Interviewer: Which surface of the target does this binder cover?

Designer: The target is a Lactamase_B domain-containing protein from Rhabditida, and the binder, a nanobody, lies across a largely hydrophobic patch of strands and adjoining loops. Every structure and change in binding described here is a prediction rather than a measurement.

Interviewer: The target sequence is: MRAARIYRPYRKLSPHIEVWKTPGHTQHDLSVLVHDVASYGTMAIVGDLIPSEALISEKRDALDEESVWDSAIKRQNANLIICMADWIVPGHGQPFRVLPHYRQKAGCTRLLAQRHNAVKI

The starting nanobody, numbered sequentially rather than by an antibody scheme, is: QVQLQESGGGLVQAGGSLRLSCAASGTFDIDLYSGWYRQAPGKQREWVAGILFIGVTMYADFVKGRFTISRDNAKNTVFLQMNSLKPEDTAVYYCNRIIIRGGSLEVPWGKGTQVTVSS

Predicted structure:
Amino acid sequence: MRAARIYRPYRKLSPHIEVWKTPGHTQHDLSVLVHDVASYGTMAIVGDLIPSEALISEKRDALDEESVWDSAIKRQNANLIICMADWIVPGHGQPFRVLPHYRQKAGCTRLLAQRHNAVKI
Amino acid sequence: QVQLQESGGGLVQAGGSLRLSCAASGTFDIDLYSGWYRQAPGKQREWVAGILFIGVTMYADFVKGRFTISRDNAKNTVFLQMNSLKPEDTAVYYCNRIIIRGGSLEVPWGKGTQVTVSS
């Protein structure tokens, strides 16, 4: 149950809309995934979990905001979101498309395999 | 603190129409999604319709083209036009939003407005 909870949505608001617990910036941060959005696919609304596209596109070590609750957990949750979304609405700046090399940098093959193992019976 | 207030509910005969409004007040940084939900007595709240900040609309299957969600950004108000109403549409209707405040995501809800459709 411990590992499986981070790989499952916390709450569904509709057939398309999931709320995920994605702490990192604060202990209680949430993200929203909206599935089957025409022309966009899956959109993730993440706030300061992913403050901008530059944080993932330039592969720089993110010196996150000074008041980040846990940077390791933030990175883990951000990578999971990157692996599940086609578009990301960041905390600052414009929505951006998740490019294949963003997913490669996030380690999506390993993360999705871990999620698959964590949620099976 | 964002406060949401629904209005426009009431009693209407089957086949009739109502237009619900959801006005937002208070301060927020970004408004990303607005949704309409309904709850009939003894049932769970169910999603009806949603509109994303990019203008894309989504509807539950039971709507079948009878309802239209829209928004007026200047008035910070979201609408649900309900046509061809059926007794099964009788419920308390709630709106919500997904917003960002101070970099954190929040999901405020309104208090609801009663819609009653008589046969």
């Amino acid at each position: 149950m411990r590992a499986a909870r981070i790989y499952r949505p916390y709450r569904k608001l509709s057939p398309h809309i999931e709320v995920w617990k994605t702490p990192g910036h604060t202990q209680h941060d949430l993200s929203v995934l909206v599935h089957d959005v025409a022309s966009y696919g899956t959109m993730a609304i993440v706030g300061d979990l992913i403050p901008s596209e530059a944080l993932i596109s330039e592969k720089r070590d993110a010196l996150d905001e000074e008041s980040v609750w846990d940077s390791a957990i933030k990175r883990q949750n951000a990578n999971l979101i990157i692996c599940m979304a086609d578009w990301i609405v960041p905390g600052h700046g414009q929505p951006f498309r998740v490019l294949p090399h963003y997913r490669q940098k996030a380690g999506c093959t390993r993360l999705l395999a871990q999620r698959h193992n964590a949620v099976k019976i | 603190q964002v406060q949401l207030q629904e209005s426009g509910g009431g009693l209407v005969q089957a086949g009739g129409s109502l237009r619900l409004s959801c006005a937002a007040s208070g301060t927020f940084d970004i408004d990303l999604y607005s949704g309409w939900y309904r709850q009939a007595p003894g049932k769970q709240r169910e999603w009806v319709a949603g509109i994303l900040f990019i203008g894309v609309t989504m509807y539950a299957d039971f709507v079948k083209g009878r309802f239209t969600i829209s928004r007026d950004n200047a008035k910070n108000t979201v609408f649900l036009q309900m046509n061809s109403l059926k007794p099964e549409d009788t419920a308390v209707y709630y709106c919500n939003r997904i917003i960002i405040r101070g970099g954190s995501l929040e999901v405020p809800w309104g208090k609801g407005t009663q819609v009653t459709v008589s046969s």

In the binder's CDR2 loop, Leu52 rests against target Val34 and Val37. Is Leu52 to Asp expected to keep, gain or lose binding?

Designer: It is likely to lose a great deal, and no reliable bound arrangement emerges. Burying a charge among valines is probably too costly. The starting nanobody remains the template, the best design so far, on which each replacement is made.

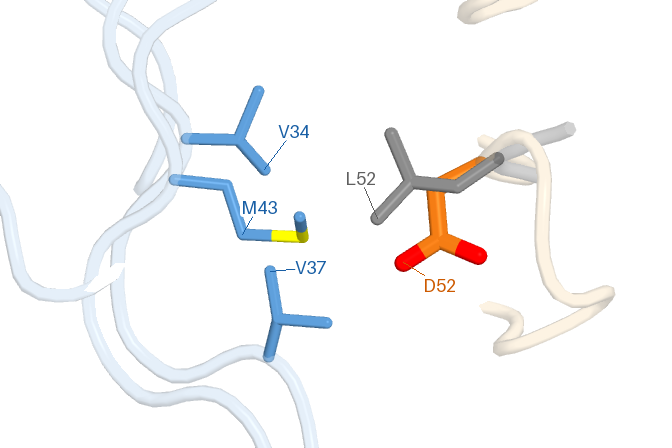
Leu52 to Asp, with the old side chain gray, the new one orange, and target Val34, Val37 and Met43 blue. Here and below, any dashes link polar atoms that lie close in one sampled model; the description keeps to bonds found in a majority of the models.

Interviewer: Asn96, in CDR3, just grazes target Leu13. Is predicted binding enhanced by Asn96 to His?

Designer: No, it is diminished. The binder's placement becomes uncertain, so contacts offer no explanation, though the larger ring may not fit at the loop's base.

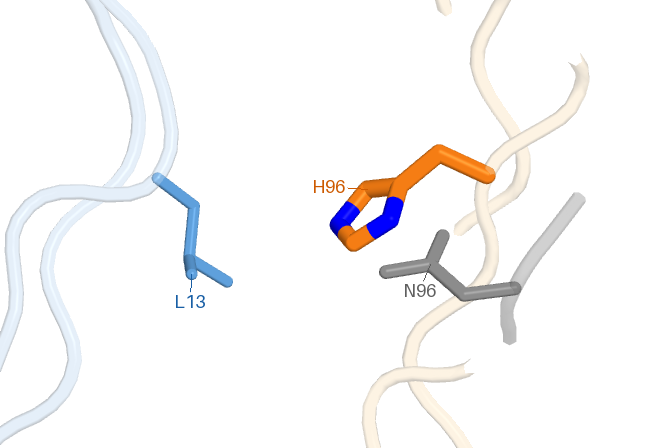
Asn96 to His, beside target Leu13.

Interviewer: Ile30, in CDR1, has no consistent contact with the target. Does Ile30 to Tyr compromise binding relative to the template?

Designer: No, it's a predicted improvement, and Tyr30 joins the template. It brushes target Gly91 and Gly93. Reaching that loop may help, but such light contact is a thin explanation.

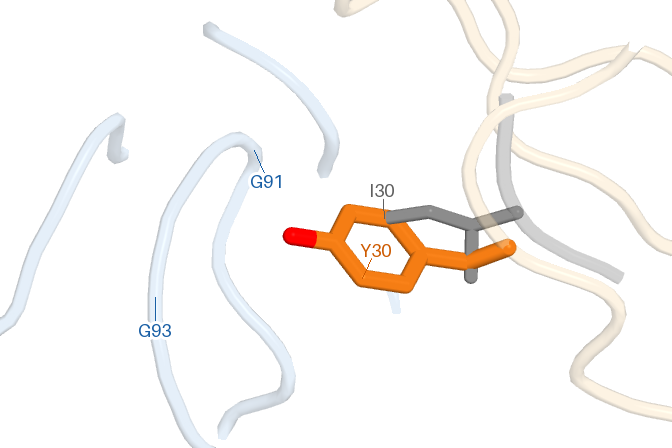
Ile30 to Tyr, near target Gly91 and Gly93.

Interviewer: Ile54, in CDR2, lies against target Tyr40 and Met43. Could Ile54 to Arg boost affinity?

Designer: No, it likely reduces it. Arginine hydrogen-bonds to target Tyr40 but gives up the nonpolar packing, which seems a poor trade here.

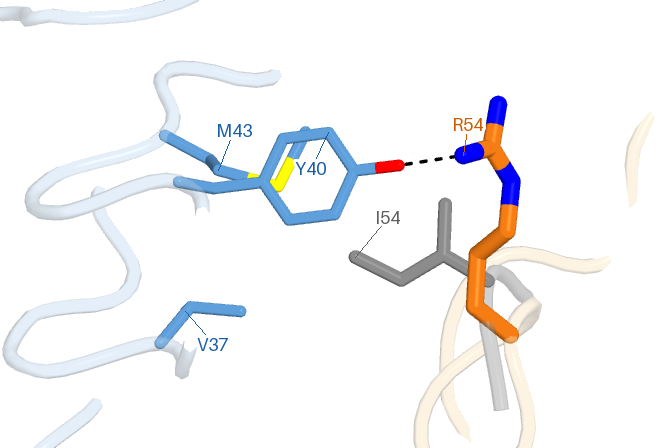
Ile54 to Arg, with target Val37, Tyr40 and Met43.

Interviewer: Return to Leu52, against target Val34 and Val37. Is modelled binding stronger or weaker with Leu52 to Tyr?

Designer: Much weaker, with no dependable placement of the binder. Tyrosine is probably too bulky. Together with the aspartate design, this suggests a site that selects for both size and nonpolar character.

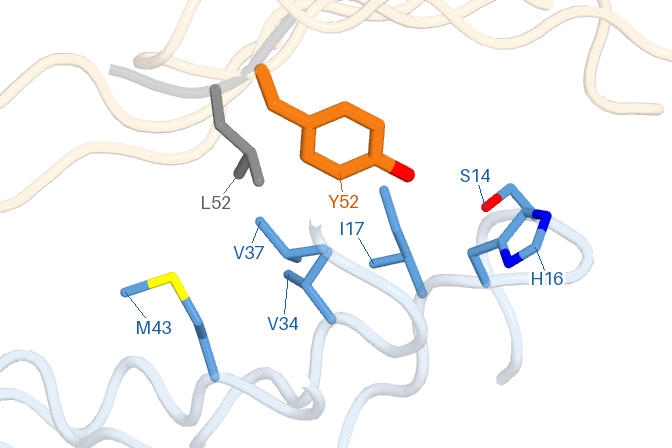
Leu52 to Tyr, among target residues including Ile17, Val34, Val37 and Met43.

Interviewer: Gly103, in CDR3, shares a backbone-to-backbone hydrogen bond with target Asp48. Should we expect Gly103 to Pro to keep, gain or lose binding?

Designer: Expect a large loss, and the complex has no trustworthy arrangement. Proline lacks an amide hydrogen and restricts the backbone, either of which could disrupt this pairing.

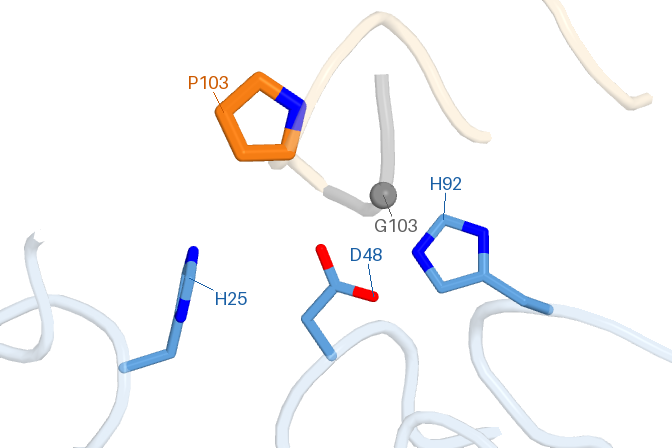
Gly103 to Pro, with target His25, Asp48 and His92.

Interviewer: Phe53, in CDR2, sits on target Met43, Val89 and Pro95. Is binding enhanced by Phe53 to Met?

Designer: No, it is predicted to be greatly diminished. Methionine only skims target Val89, and binder Tyr37 loses its hydrogen bond to the backbone of target Leu13. A flexible chain apparently cannot stand in for the broad, rigid ring, although both are hydrophobic.

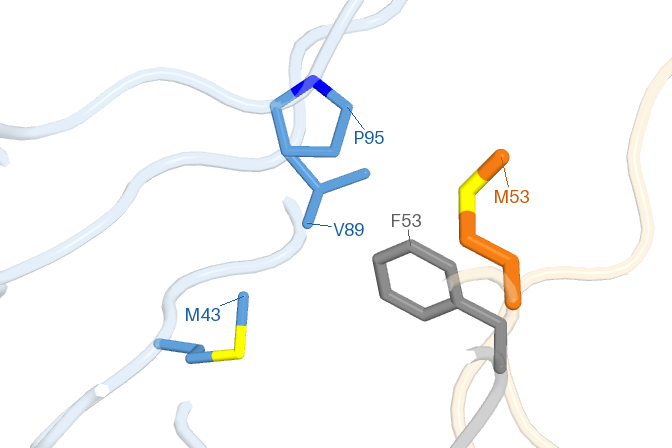
Phe53 to Met, with target Met43, Val89 and Pro95.

Interviewer: Ile98, in CDR3, presses against target Val32. Does Ile98 to Leu compromise binding?

Designer: Yes, severely, according to the prediction. Leucine still meets target Val32, so the contacts don't account for the loss. The two side chains differ only in where they branch, which suggests that exact shape matters here.

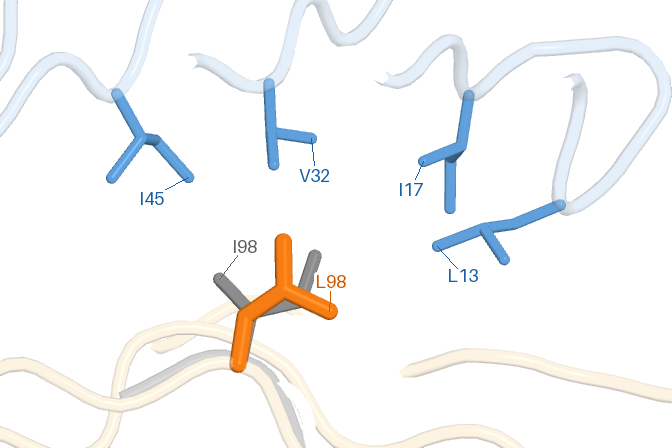
Ile98 to Leu, with target Leu13, Ile17, Val32 and Ile45.

Interviewer: Back at Gly103, with its backbone bond to target Asp48, could Gly103 to Ala boost binding?

Designer: No, it likely reduces it sharply. Alanine keeps no regular contact with the target. Glycine adopts backbone angles that other residues find difficult, so even a methyl group may reshape the loop.

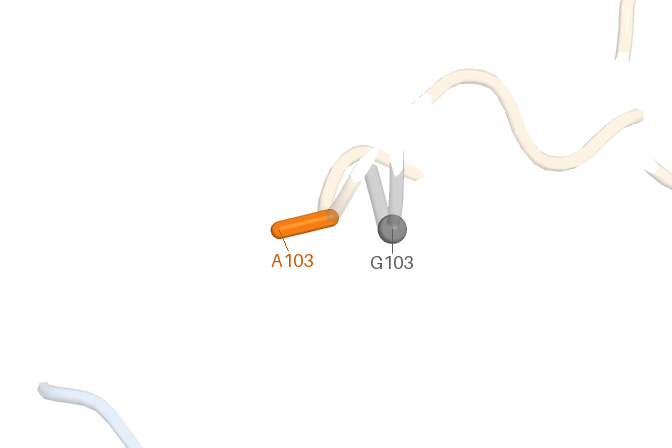
Gly103 to Ala, with the old binder laid onto the new pose and no target residue close enough to draw.

Interviewer: The template's Tyr30 lightly touches target Gly91 and Gly93. Is predicted binding stronger or weaker with Tyr30 to Asp?

Designer: Neither; about equal, so Tyr30 stays. Aspartate still grazes target Gly91. If a small, charged residue serves as well, the earlier gain probably doesn't depend on a ring.

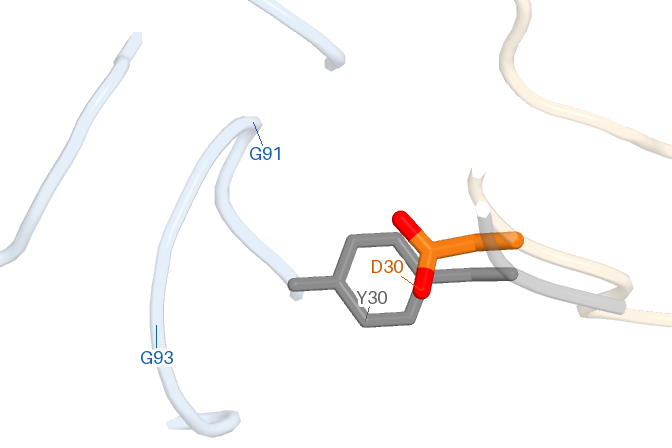
Tyr30 to Asp, near target Gly91 and Gly93.

Interviewer: Met58, in CDR2, leans on target His16 and Val34. Is Met58 to Tyr expected to keep, gain or lose binding?

Designer: It is likely to gain, and this design becomes the template. Tyrosine lies against target His16 and hydrogen-bonds to the backbone of target Asp36. Elsewhere, binder Ile100 picks up target Ile45, while binder Trp47, Ile54 and Val56 lose their packing against target His16, Met43 and Val37, respectively. The benefit could come from the ring, the bond or this resettling.

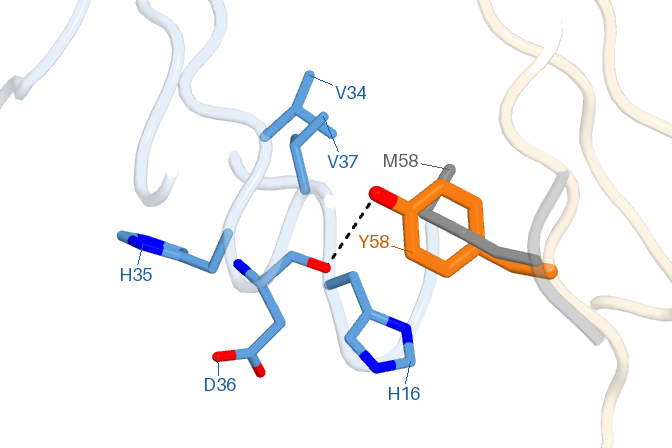
Met58 to Tyr, with target His16, Val34, His35, Asp36 and Val37.

Interviewer: Leu32, in CDR1, contacts target Ile45 and Val89. Is binding enhanced by Leu32 to Gly?

Designer: No, computed binding is essentially unaltered, and Leu32 stays. Glycine scarcely reaches target Ile45, and binder Phe53 comes away from target Val89. Some plausible-looking hydrophobic contacts seem to contribute little overall.

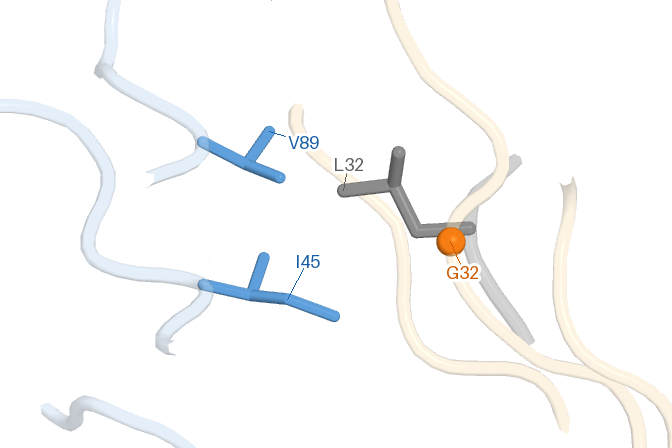
Leu32 to Gly, with target Ile45 and Val89.

Interviewer: Val56, in CDR2, now only brushes target Val37. Does Val56 to Gly compromise binding?

Designer: Yes, it is predicted to. Glycine has no lasting target contact, and although binder Ile54 regains target Met43, binder Phe53 loses its packing with target Met43, Val89 and Pro95. Valine may work indirectly, steadying the loop that presents the ring.

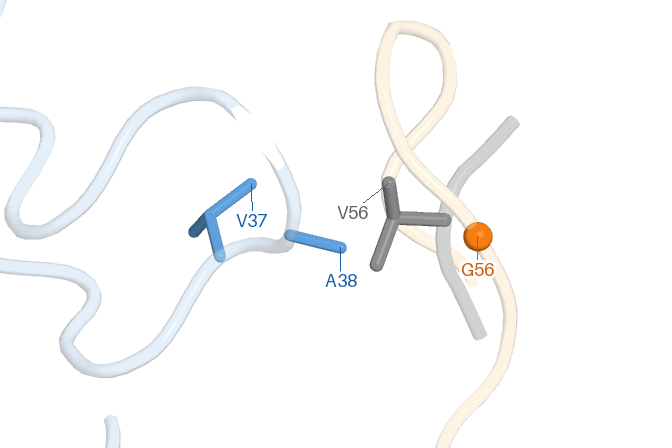
Val56 to Gly, near target Val37 and Ala38.

Interviewer: In this template Ile54 rests on target Tyr40. Could Ile54 to Val boost affinity?

Designer: No, binding likely stays level, and the template keeps Ile54. Valine makes the same contact. Given the loss with arginine, a branched nonpolar side chain seems to matter more than its exact length.

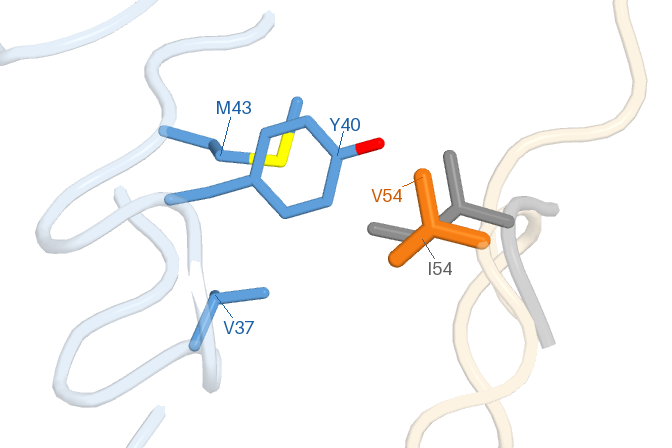
Ile54 to Val, with target Val37, Tyr40 and Met43.

Interviewer: Leu105, in CDR3, sits against target Ser31, Val32 and Ile45. Is Leu105 to Val predicted to make binding stronger or weaker?

Designer: Stronger, and Val105 enters the template. It keeps target Ile45 and exchanges the other partners for target Leu30 and Val46. The shorter side chain, branching nearer the backbone, may nestle better into this hydrophobic patch.

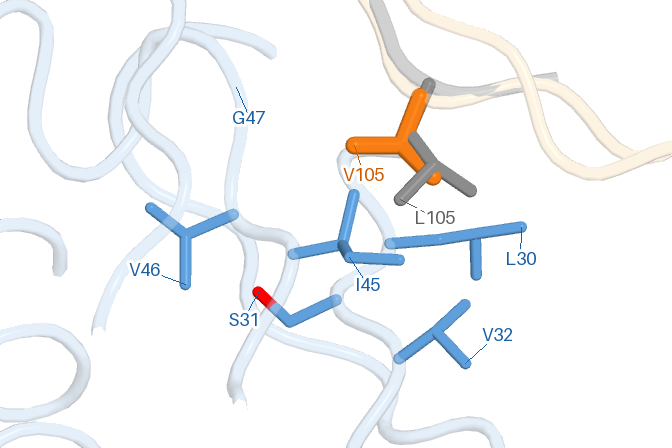
Leu105 to Val, with target Leu30, Ser31, Val32, Ile45, Val46 and Gly47.

Interviewer: Tyr58 meets target His16 and bonds to the backbone of target Asp36. Would Tyr58 to Phe keep, gain or lose binding?

Designer: It is likely to keep it, and Tyr58 remains. Phenylalanine lacks the hydrogen bond but fits against target His16, Val34, Asp36 and Val37. That points to the aromatic ring as the probable advantage over methionine.

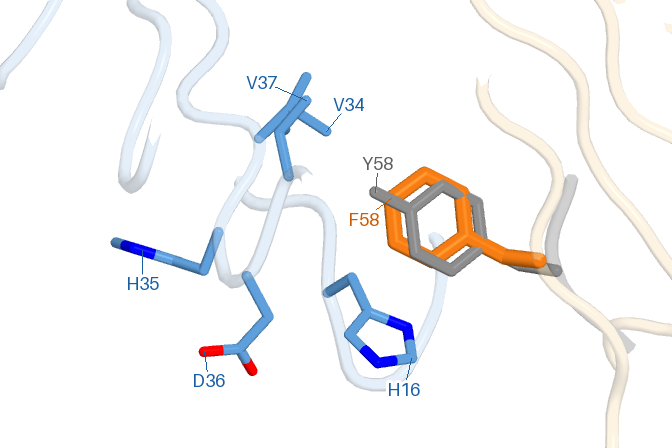
Tyr58 to Phe, with target His16, Val34, His35, Asp36 and Val37.

Interviewer: Ile98 now touches target Val32 and Ile45. Is binding enhanced by Ile98 to Trp?

Designer: No, modelled binding is greatly diminished, and the binder finds no convincing position. The large indole probably crowds a site where even leucine is poorly tolerated.

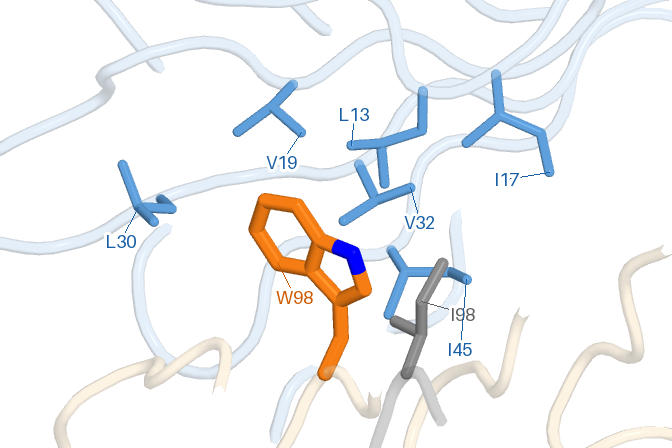
Ile98 to Trp, among target residues including Leu13, Ile17, Val32 and Ile45.

Interviewer: Gly103 still pairs with the backbone of target Asp48. Does Gly103 to His compromise binding relative to the template?

Designer: Yes, predicted binding falls. Yet histidine keeps the backbone bond, lies against target Asp48 and His92, and hydrogen-bonds to the latter. These contacts don't explain the loss. As with alanine and proline, strain in the loop may be responsible.

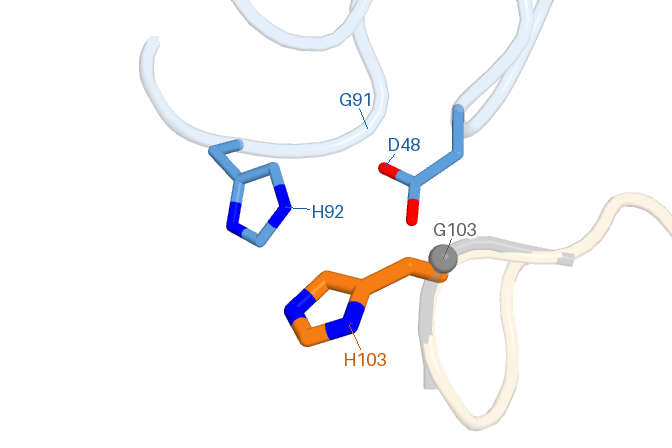
Gly103 to His, with target Asp48, Gly91 and His92.

Interviewer: Tyr30 now hydrogen-bonds to the backbone of target Gly93. Could Tyr30 to Phe boost binding?

Designer: No, it likely stays level, leaving the template unchanged. Phenylalanine merely skims target Gly91 and Gly93, so the hydrogen bond appears dispensable.

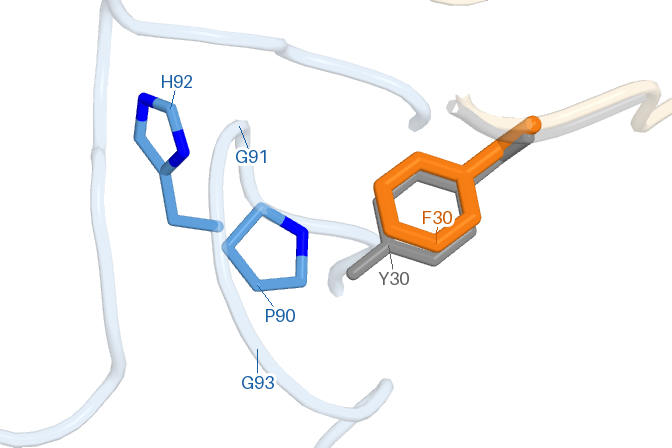
Tyr30 to Phe, with target Pro90, Gly91, His92 and Gly93.

Interviewer: Which design is best overall?

Designer: The one combining Ile30 to Tyr, Met58 to Tyr and Leu105 to Val. It is predicted to bind far better than the starting nanobody, and its interface is modelled with confidence.

Its sequence is: QVQLQESGGGLVQAGGSLRLSCAASGTFDYDLYSGWYRQAPGKQREWVAGILFIGVTYYADFVKGRFTISRDNAKNTVFLQMNSLKPEDTAVYYCNRIIIRGGSVEVPWGKGTQVTVSS

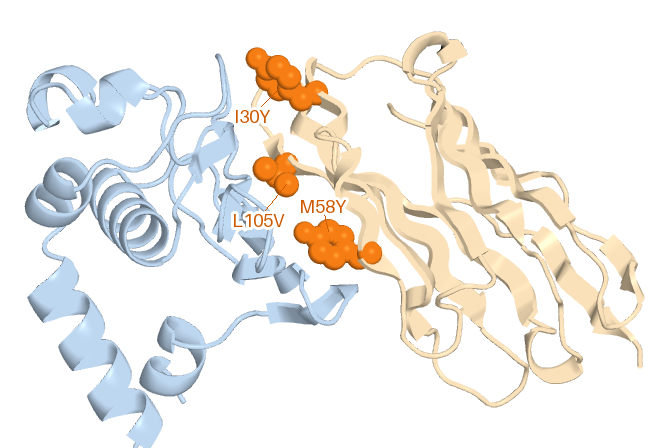
The whole final complex, with the target pale blue, the binder pale orange and the changed side chains, Tyr30, Tyr58 and Val105, as orange spheres.

Interviewer: What does this target want from a binder?

Designer: The predictions favor closely fitted hydrophobic side chains: binder Leu52 against target Val34 and Val37, the ring of binder Phe53 over target Met43, Val89 and Pro95, and binder Ile98 on target Val32 and Ile45. They also favor an aromatic ring at binder position 58 beside target His16, valine over leucine at 105, and glycine at 103, pairing with the backbone of target Asp48. Binder position 54 takes isoleucine or valine, and Val56 seems to support that loop.

Binder positions 30 and 32 look more forgiving. Tyrosine beats isoleucine at 30, but aspartate and phenylalanine each match it, and 32 tolerates glycine. The nanobody's framework residues Tyr37 and Trp47 cover target Leu13 through Pro15, though no replacement tests their importance.

The predictions discourage aspartate or tyrosine at binder position 52, methionine at 53, arginine at 54, glycine at 56, histidine at 96, and altered branching or extra bulk at 98. They also go against every replacement tried at 103, even the one that adds contacts.